The target is a bacterial MarR family transcriptional regulator.

Target sequence: MGFEEDAVDELWRTAWCHRSEMQRELTRGAQGELFVIRQLAHRGTTMTPSQLADALRATSGRVSTLLSAMEKKGLVAREIDPDDRRVVHVKLTDAGRERGRKDMEDARNAVCWIFSQMGERRTREFVDLTREFTTYLSICRPGQPRPTPEEVRKAFEESADEG

Starting minibinder: SDDDEEDAAEKRAARFILLNAFLRVLLAGLPKIADMTDEEFEKYKKDFYEEFYNALEEAVKNPEIFKEAKKDLDEIIEMLELLYKFFGGGGQ

All structures and outcomes described here were computed, and none was measured in an experiment.

Step 1 tried Phe22Met/Leu27Asn/Glu75Tyr/Lys85Tyr on the starting binder, the initial incumbent. In helix 1, Phe22 had rested on target Ala15 and Trp16, and Leu27 on target Thr130, Phe133 and Thr134. In helix 3, Glu75 had formed a salt bridge with target Arg19, and Lys85 had lain against target Phe35. The prediction: a far worse binder. No reliable pose emerged. Losing hydrophobic packing and a salt bridge together could explain that, but no single mutation could be blamed.

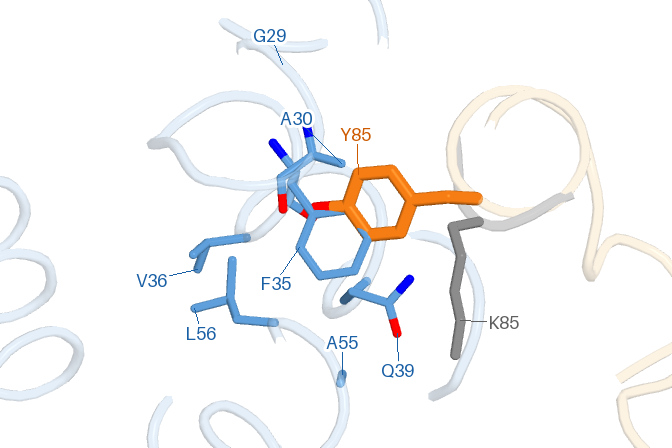
Lys85Tyr overlaid on the incumbent's pose, with the old side chain gray, the new one orange, and target residues including Phe35 and Gln39 blue. These views use one predicted model apiece and draw its polar contacts as dashes; the text goes by what most predictions agree on, which may be fewer bonds.

Step 2 made Arg24Lys in helix 1, where the arginine had sat close to another positive charge, target Arg141. The binder bearing it was predicted to perform like the incumbent, so Arg24 stayed. The lysine leaned on target Leu137 and hydrogen-bonded to the backbone of target Cys140, but swapping one long cationic side chain for another apparently mattered little.

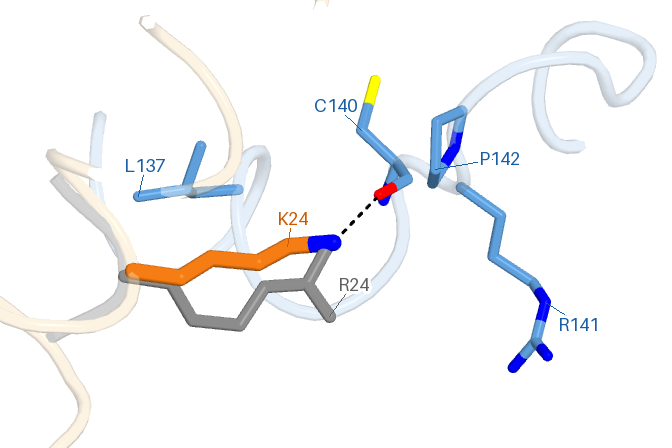
Arg24Lys beside target Leu137, Cys140, Arg141 and Pro142.

Step 3 combined Arg15Phe/Asp72Ile/Lys85Val/Phe87Glu. The original residues had touched target Trp12, Trp16, Phe35 and Met104, respectively. If these mutations were made, the binder was expected to bind far worse. The variant could not be placed with confidence and was dropped. Putting a carboxylate where a ring had met a methionine may have contributed, although that change was never tested alone.

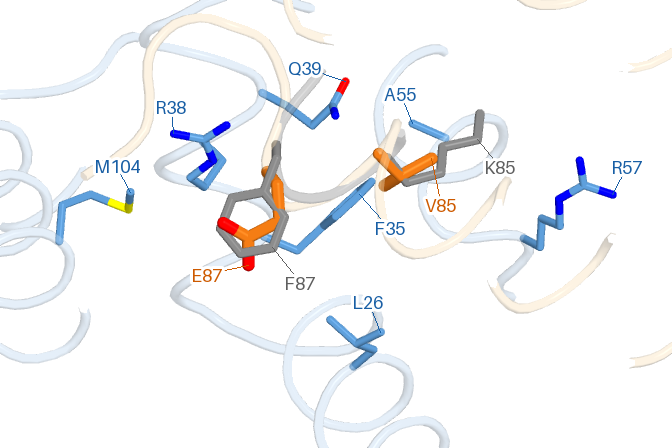
Lys85Val/Phe87Glu overlaid on the incumbent's pose, near target Phe35, Arg38 and Met104.

Step 4 paired Leu18Ile/Glu51Ala. Leu18 in helix 1 had contacted target Trp12, while Glu51 in helix 2 had made a salt bridge to target Arg141. When the pair was modeled, the stability of the complex was essentially unaffected, and the incumbent stood. Ile18 reached both Trp12 and Trp16 of the target, whereas Ala51 made no lasting contact. Either the salt bridge was worth little or the added packing offset its loss.

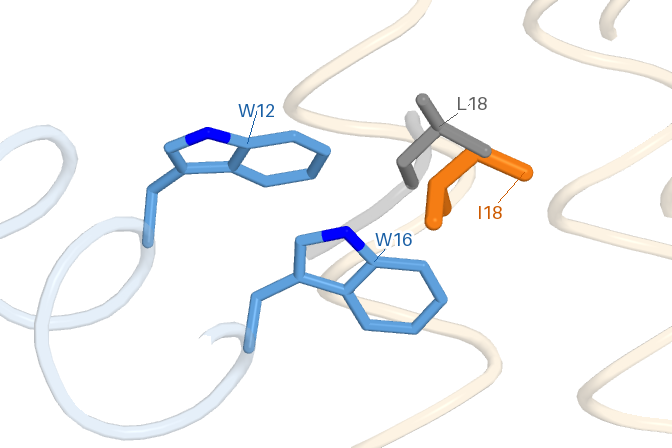
Leu18Ile with target Trp12 and Trp16.

Step 5 introduced Phe52Arg in helix 2, replacing a ring that had lain on target Pro142. With this mutation, the modeled complex seemed just as tightly bound, and Phe52 was retained. Arg52 gave up the proline contact and sat near the like-charged target Arg141. That tolerance suggested a peripheral position, perhaps one where water could screen the charges.

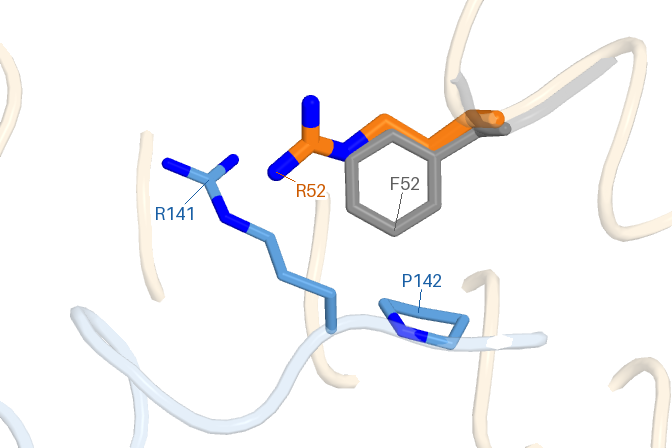
Phe52Arg with target Arg141 and Pro142.

Step 6 tested Leu18Tyr/Phe22Leu/Asp38Leu/Glu81Gln. Leu18 had met target Trp12 and Phe22 target Ala15 and Trp16, while Asp38 and Glu81 had no steady partners. The computed result: a much worse binder, which was discarded. Without a trustworthy pose, the cause remained uncertain. The helix 1 mutations were the likelier suspects, since they added bulk beside one target tryptophan and removed an aromatic ring beside the other.

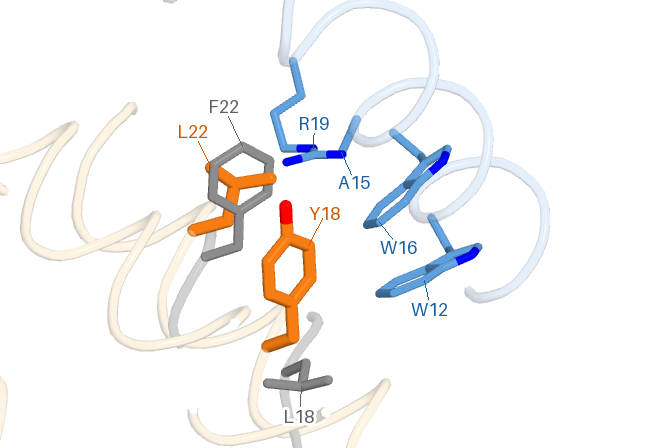
Leu18Tyr/Phe22Leu with target Trp12, Ala15, Trp16 and Arg19.

Step 7 brought in Arg15Ile/Phe22Lys/Tyr84Asp/Phe86Glu. Arg15 and Phe22 had covered target Trp12, Ala15 and Trp16, Tyr84 had no steady contact, and Phe86 in helix 3 had nestled against target Gly29 and Leu34. The binder bearing this set underperformed the incumbent by a wide margin in the prediction, and no convincing binding mode was found. Two interface rings had become charged groups, which are costly to strip of water and probably suited these largely nonpolar patches poorly.

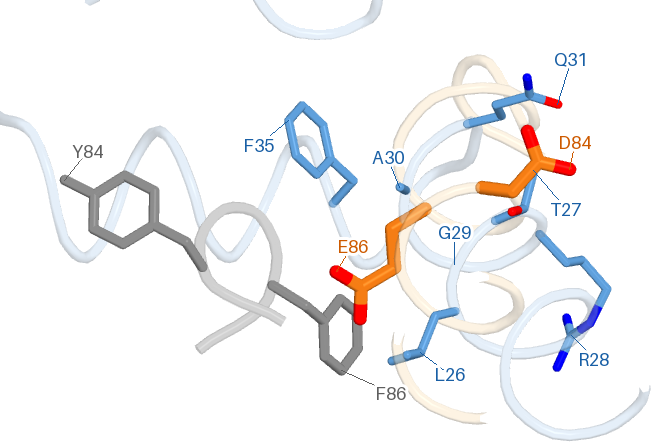
Tyr84Asp/Phe86Glu overlaid on the incumbent's pose, near target Leu26, Gly29, Ala30 and Phe35.

Step 8 made Ala28Ile/Phe86Ile. Ala28 in helix 1 had made no consistent contact, and Phe86 had touched target Gly29 and Leu34, with a backbone hydrogen bond to target Arg38. If both were changed, the binder was predicted to bind better, and this variant became the incumbent. Ile28 reached target Thr134, Leu137 and Ser138, while Ile86 settled against target Leu26, Gly29 and Ala30. Binder Arg24, Met79 and Lys85 also picked up contacts. Filling unused space at position 28 was a plausible source of the gain, though the two mutations were not separated.

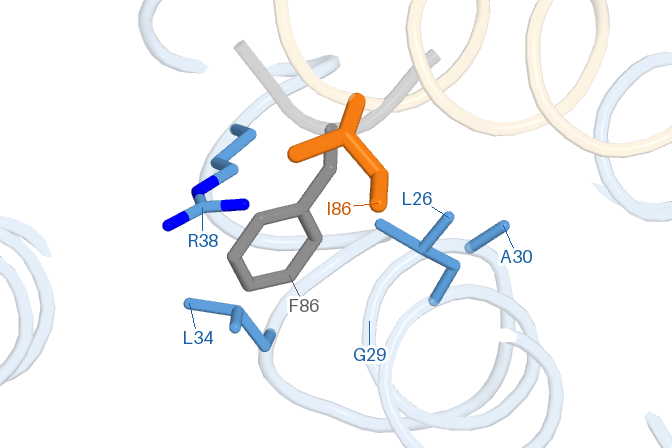
Phe86Ile with target Leu26, Gly29, Ala30, Leu34 and Arg38.

Step 9 tried Ile28Lys, altering the side chain that now lay across target Thr134, Leu137 and Ser138. When it was modeled, the complex was destabilized, so Ile28 stayed. Lys28 kept only the threonine contact. Nearby, binder Arg24 lost its packing against target Leu137 and Arg141, and binder Leu27 came off target Phe133. A branched hydrophobe apparently fitted here, and supported its neighbors, better than a flexible charged chain.

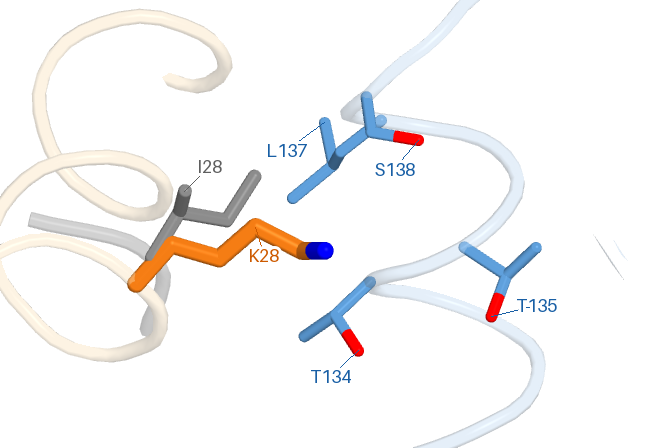
Ile28Lys with target Thr134, Thr135, Leu137 and Ser138.

Step 10 put Ala55Trp into helix 2, where the alanine had faced target Pro142. With tryptophan there, the predicted complex seemed more loosely bound, and the mutation was not kept. Trp55 still touched the proline, but binder Asn20 lost its hydrogen bond to the backbone of target Cys140, and binder Met79 shifted from target Trp16 to Arg19. The indole may have been too large to sit against this target loop without displacing other contacts.

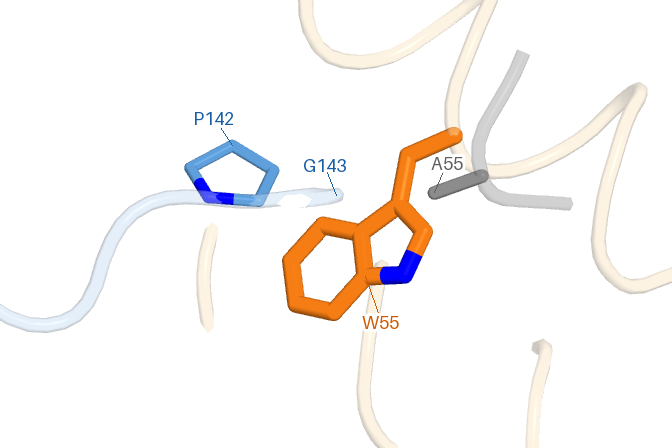
Ala55Trp beside target Pro142 and Gly143.

Step 11 combined Ile28Val/Glu51Thr/Phe52Tyr/Leu82Phe. Ile28 had contacted target Thr134, Leu137 and Ser138, Glu51 and Phe52 had met target Arg141 and Pro142, and Leu82 in helix 3 had rested on target Leu26 and Thr27. The predicted outcome: a far worse binder, leaving the incumbent in place. Val28 only grazed target Thr134, Thr51 lost the salt bridge, and Tyr52 scarcely reached the proline, while Phe82 kept the leucine's partners. Because positions 51 and 52 had tolerated other substitutions, the shortening at 28 was a reasonable suspect, but several losses could have added up.

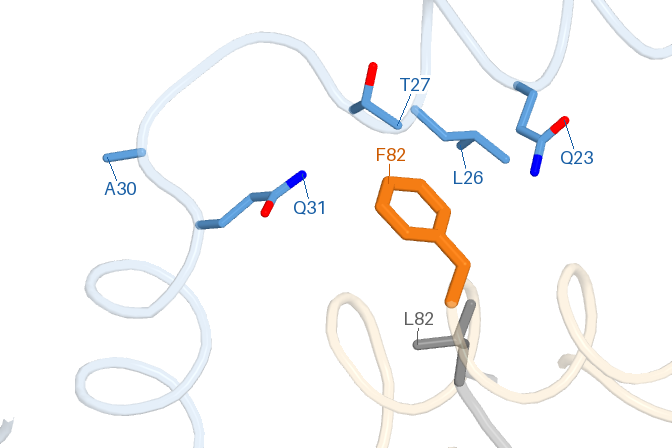
Leu82Phe with target Gln23, Leu26, Thr27 and Ala30.

Step 12 made Gly89Ser in the binder's C-terminal tail, where the glycine had just brushed target His42. The binder bearing serine was computed to perform like the incumbent, which was retained. Ser89 made the same glancing contact, so its hydroxyl apparently found nothing useful to do.

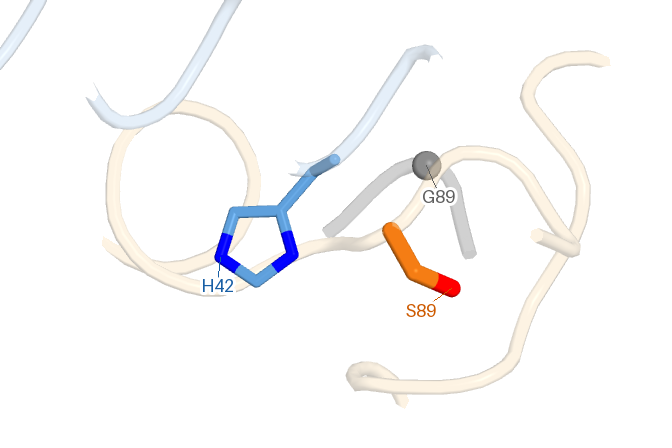
Gly89Ser near target His42.

Step 13 introduced Phe16Asp in helix 1, replacing a ring that had leaned on target Val8. If this mutation was made, the binder was expected to bind better, and it was carried forward. Asp16 hardly touched the valine, and binder Leu19, Arg24 and Met79 lost packing against target Val8, Arg141 and Trp16, respectively. The contacts did not explain the improvement.

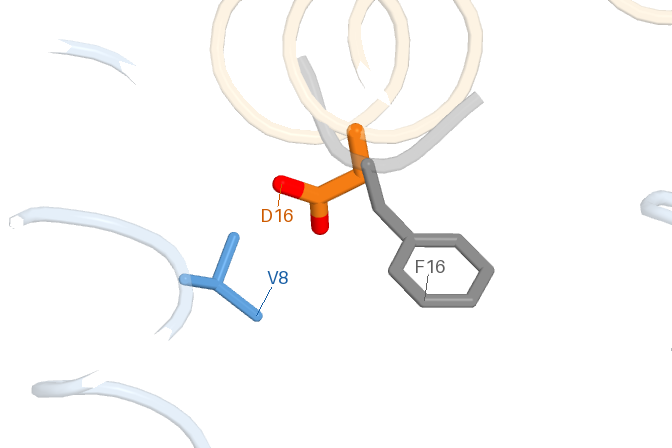
Phe16Asp beside target Val8.

Step 14 paired Leu27Gln/Leu82Pro. Leu27 had sat against target Phe133 and Leu137, and Leu82 against target Leu26 and Thr27. When the pair was modeled, the complex was severely destabilized, and both leucines stayed. There was no dependable pose to inspect. Glutamine put a polar amide at a hydrophobic contact, and proline removed a backbone hydrogen-bond donor within helix 3, so either could have done the damage.

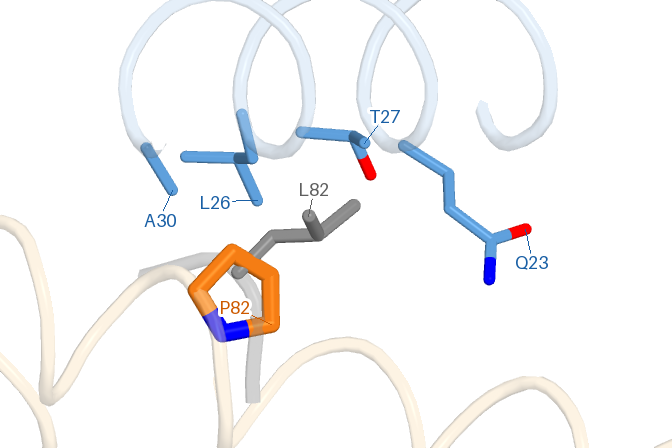
Leu82Pro with target Gln23, Leu26, Thr27 and Ala30.

Step 15 tested Ala55Val/Glu78Leu/Lys85Arg/Ile86Trp. Ala55 had only skimmed target Pro142, and Glu78 had hydrogen-bonded to target Gln23. Lys85 had touched target Ala30 and Phe35, and Ile86 target Leu26, Gly29 and Ala30. With these mutations, the modeled complex seemed more tightly bound, and the variant became the incumbent.

Trp86 kept the isoleucine's partners and extended to target Leu34, Phe35 and Arg38. It also hydrogen-bonded to the backbone of target Leu26 and, through its own backbone, to target Arg38. Arg85 lay along target Phe35 and Arg57, despite the latter's like charge, and made hydrogen bonds with target Gln39 and the backbone of target Ala55. Binder Val55 packed against target Pro142, and binder Leu78 against target Gln23. Although binder Met79 and Leu83 came off target Leu26, the broad indole and its NH donor may have more than compensated. The credit nevertheless belonged to the whole set.

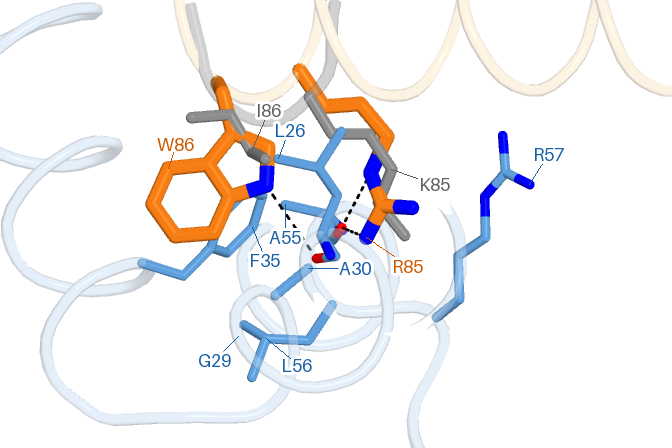
Lys85Arg/Ile86Trp with target Leu26, Gly29, Phe35, Ala55 and Arg57.

Step 16 made Glu81Asn in helix 3, where the glutamate had by now formed a salt bridge with target Arg57. The prediction: no appreciable change in binding, so Glu81 remained. Asn81 had no steady partner, while binder Leu19 regained contact with target Val8. The salt bridge probably contributed little, as is common for ion pairs exposed to water.

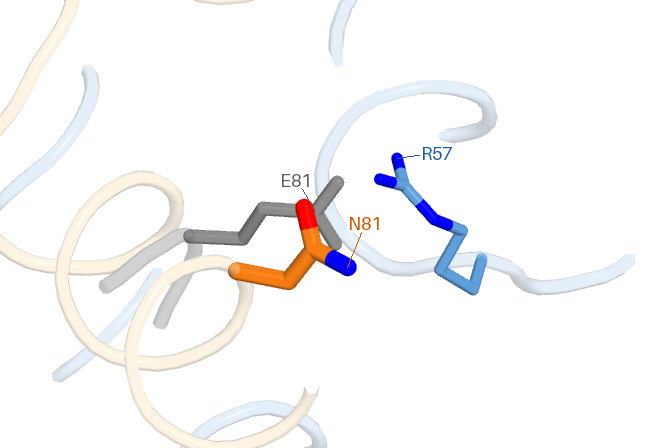
Glu81Asn near target Arg57.

The best design overall was the one from step 15. It carried Phe16Asp/Ala28Ile/Ala55Val/Glu78Leu/Lys85Arg/Phe86Trp relative to the start and was predicted to bind far better, with a confidently modeled interface.

Final sequence: SDDDEEDAAEKRAARDILLNAFLRVLLIGLPKIADMTDEEFEKYKKDFYEEFYNVLEEAVKNPEIFKEAKKDLDEIILMLELLYRWFGGGGQ

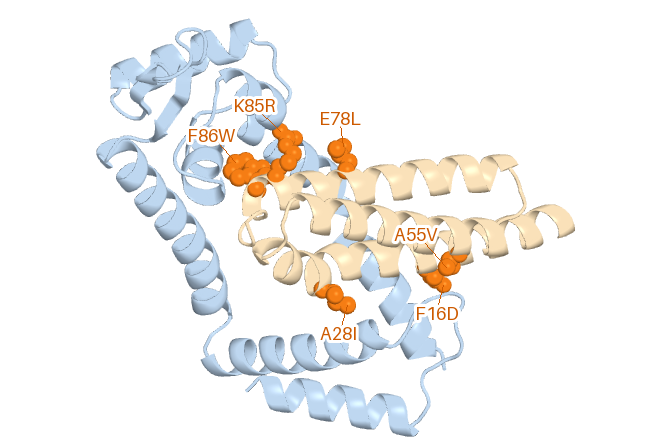
The whole final complex, with the target pale blue, the binder pale orange, and side chains that differ from the start shown as orange spheres.

Taken together, the predictions favored a mostly hydrophobic face on binder helices 1 and 3. In helix 1, that meant aliphatic residues at 18 and 19 against target Trp12, phenylalanine at 22 against target Ala15 and Trp16, and leucines at 23 and 27 against target Phe133. Isoleucine was preferred at 28, beside target Leu137 and Ser138. Every variant that altered Phe22 or Leu27 fared far worse, though always with other mutations present. Position 16 was an exception to the hydrophobic trend, favoring aspartate over phenylalanine.

In helix 3, the favored combination placed nonpolar side chains at 78, 79 and 82 along target Met22, Gln23 and Leu26, arginine at 85 beside target Phe35, and tryptophan at 86 between target Leu26 and Arg38. Binder Glu75 kept its salt bridge to target Arg19, and valine suited position 55 in helix 2. Positions 24, 51, 52, 81 and 89 each tolerated a substitution. The predictions argued against lysine at 28 and tryptophan at 55 and, less directly, against charged or polar residues at 22, 27 and 86 or a proline within helix 3.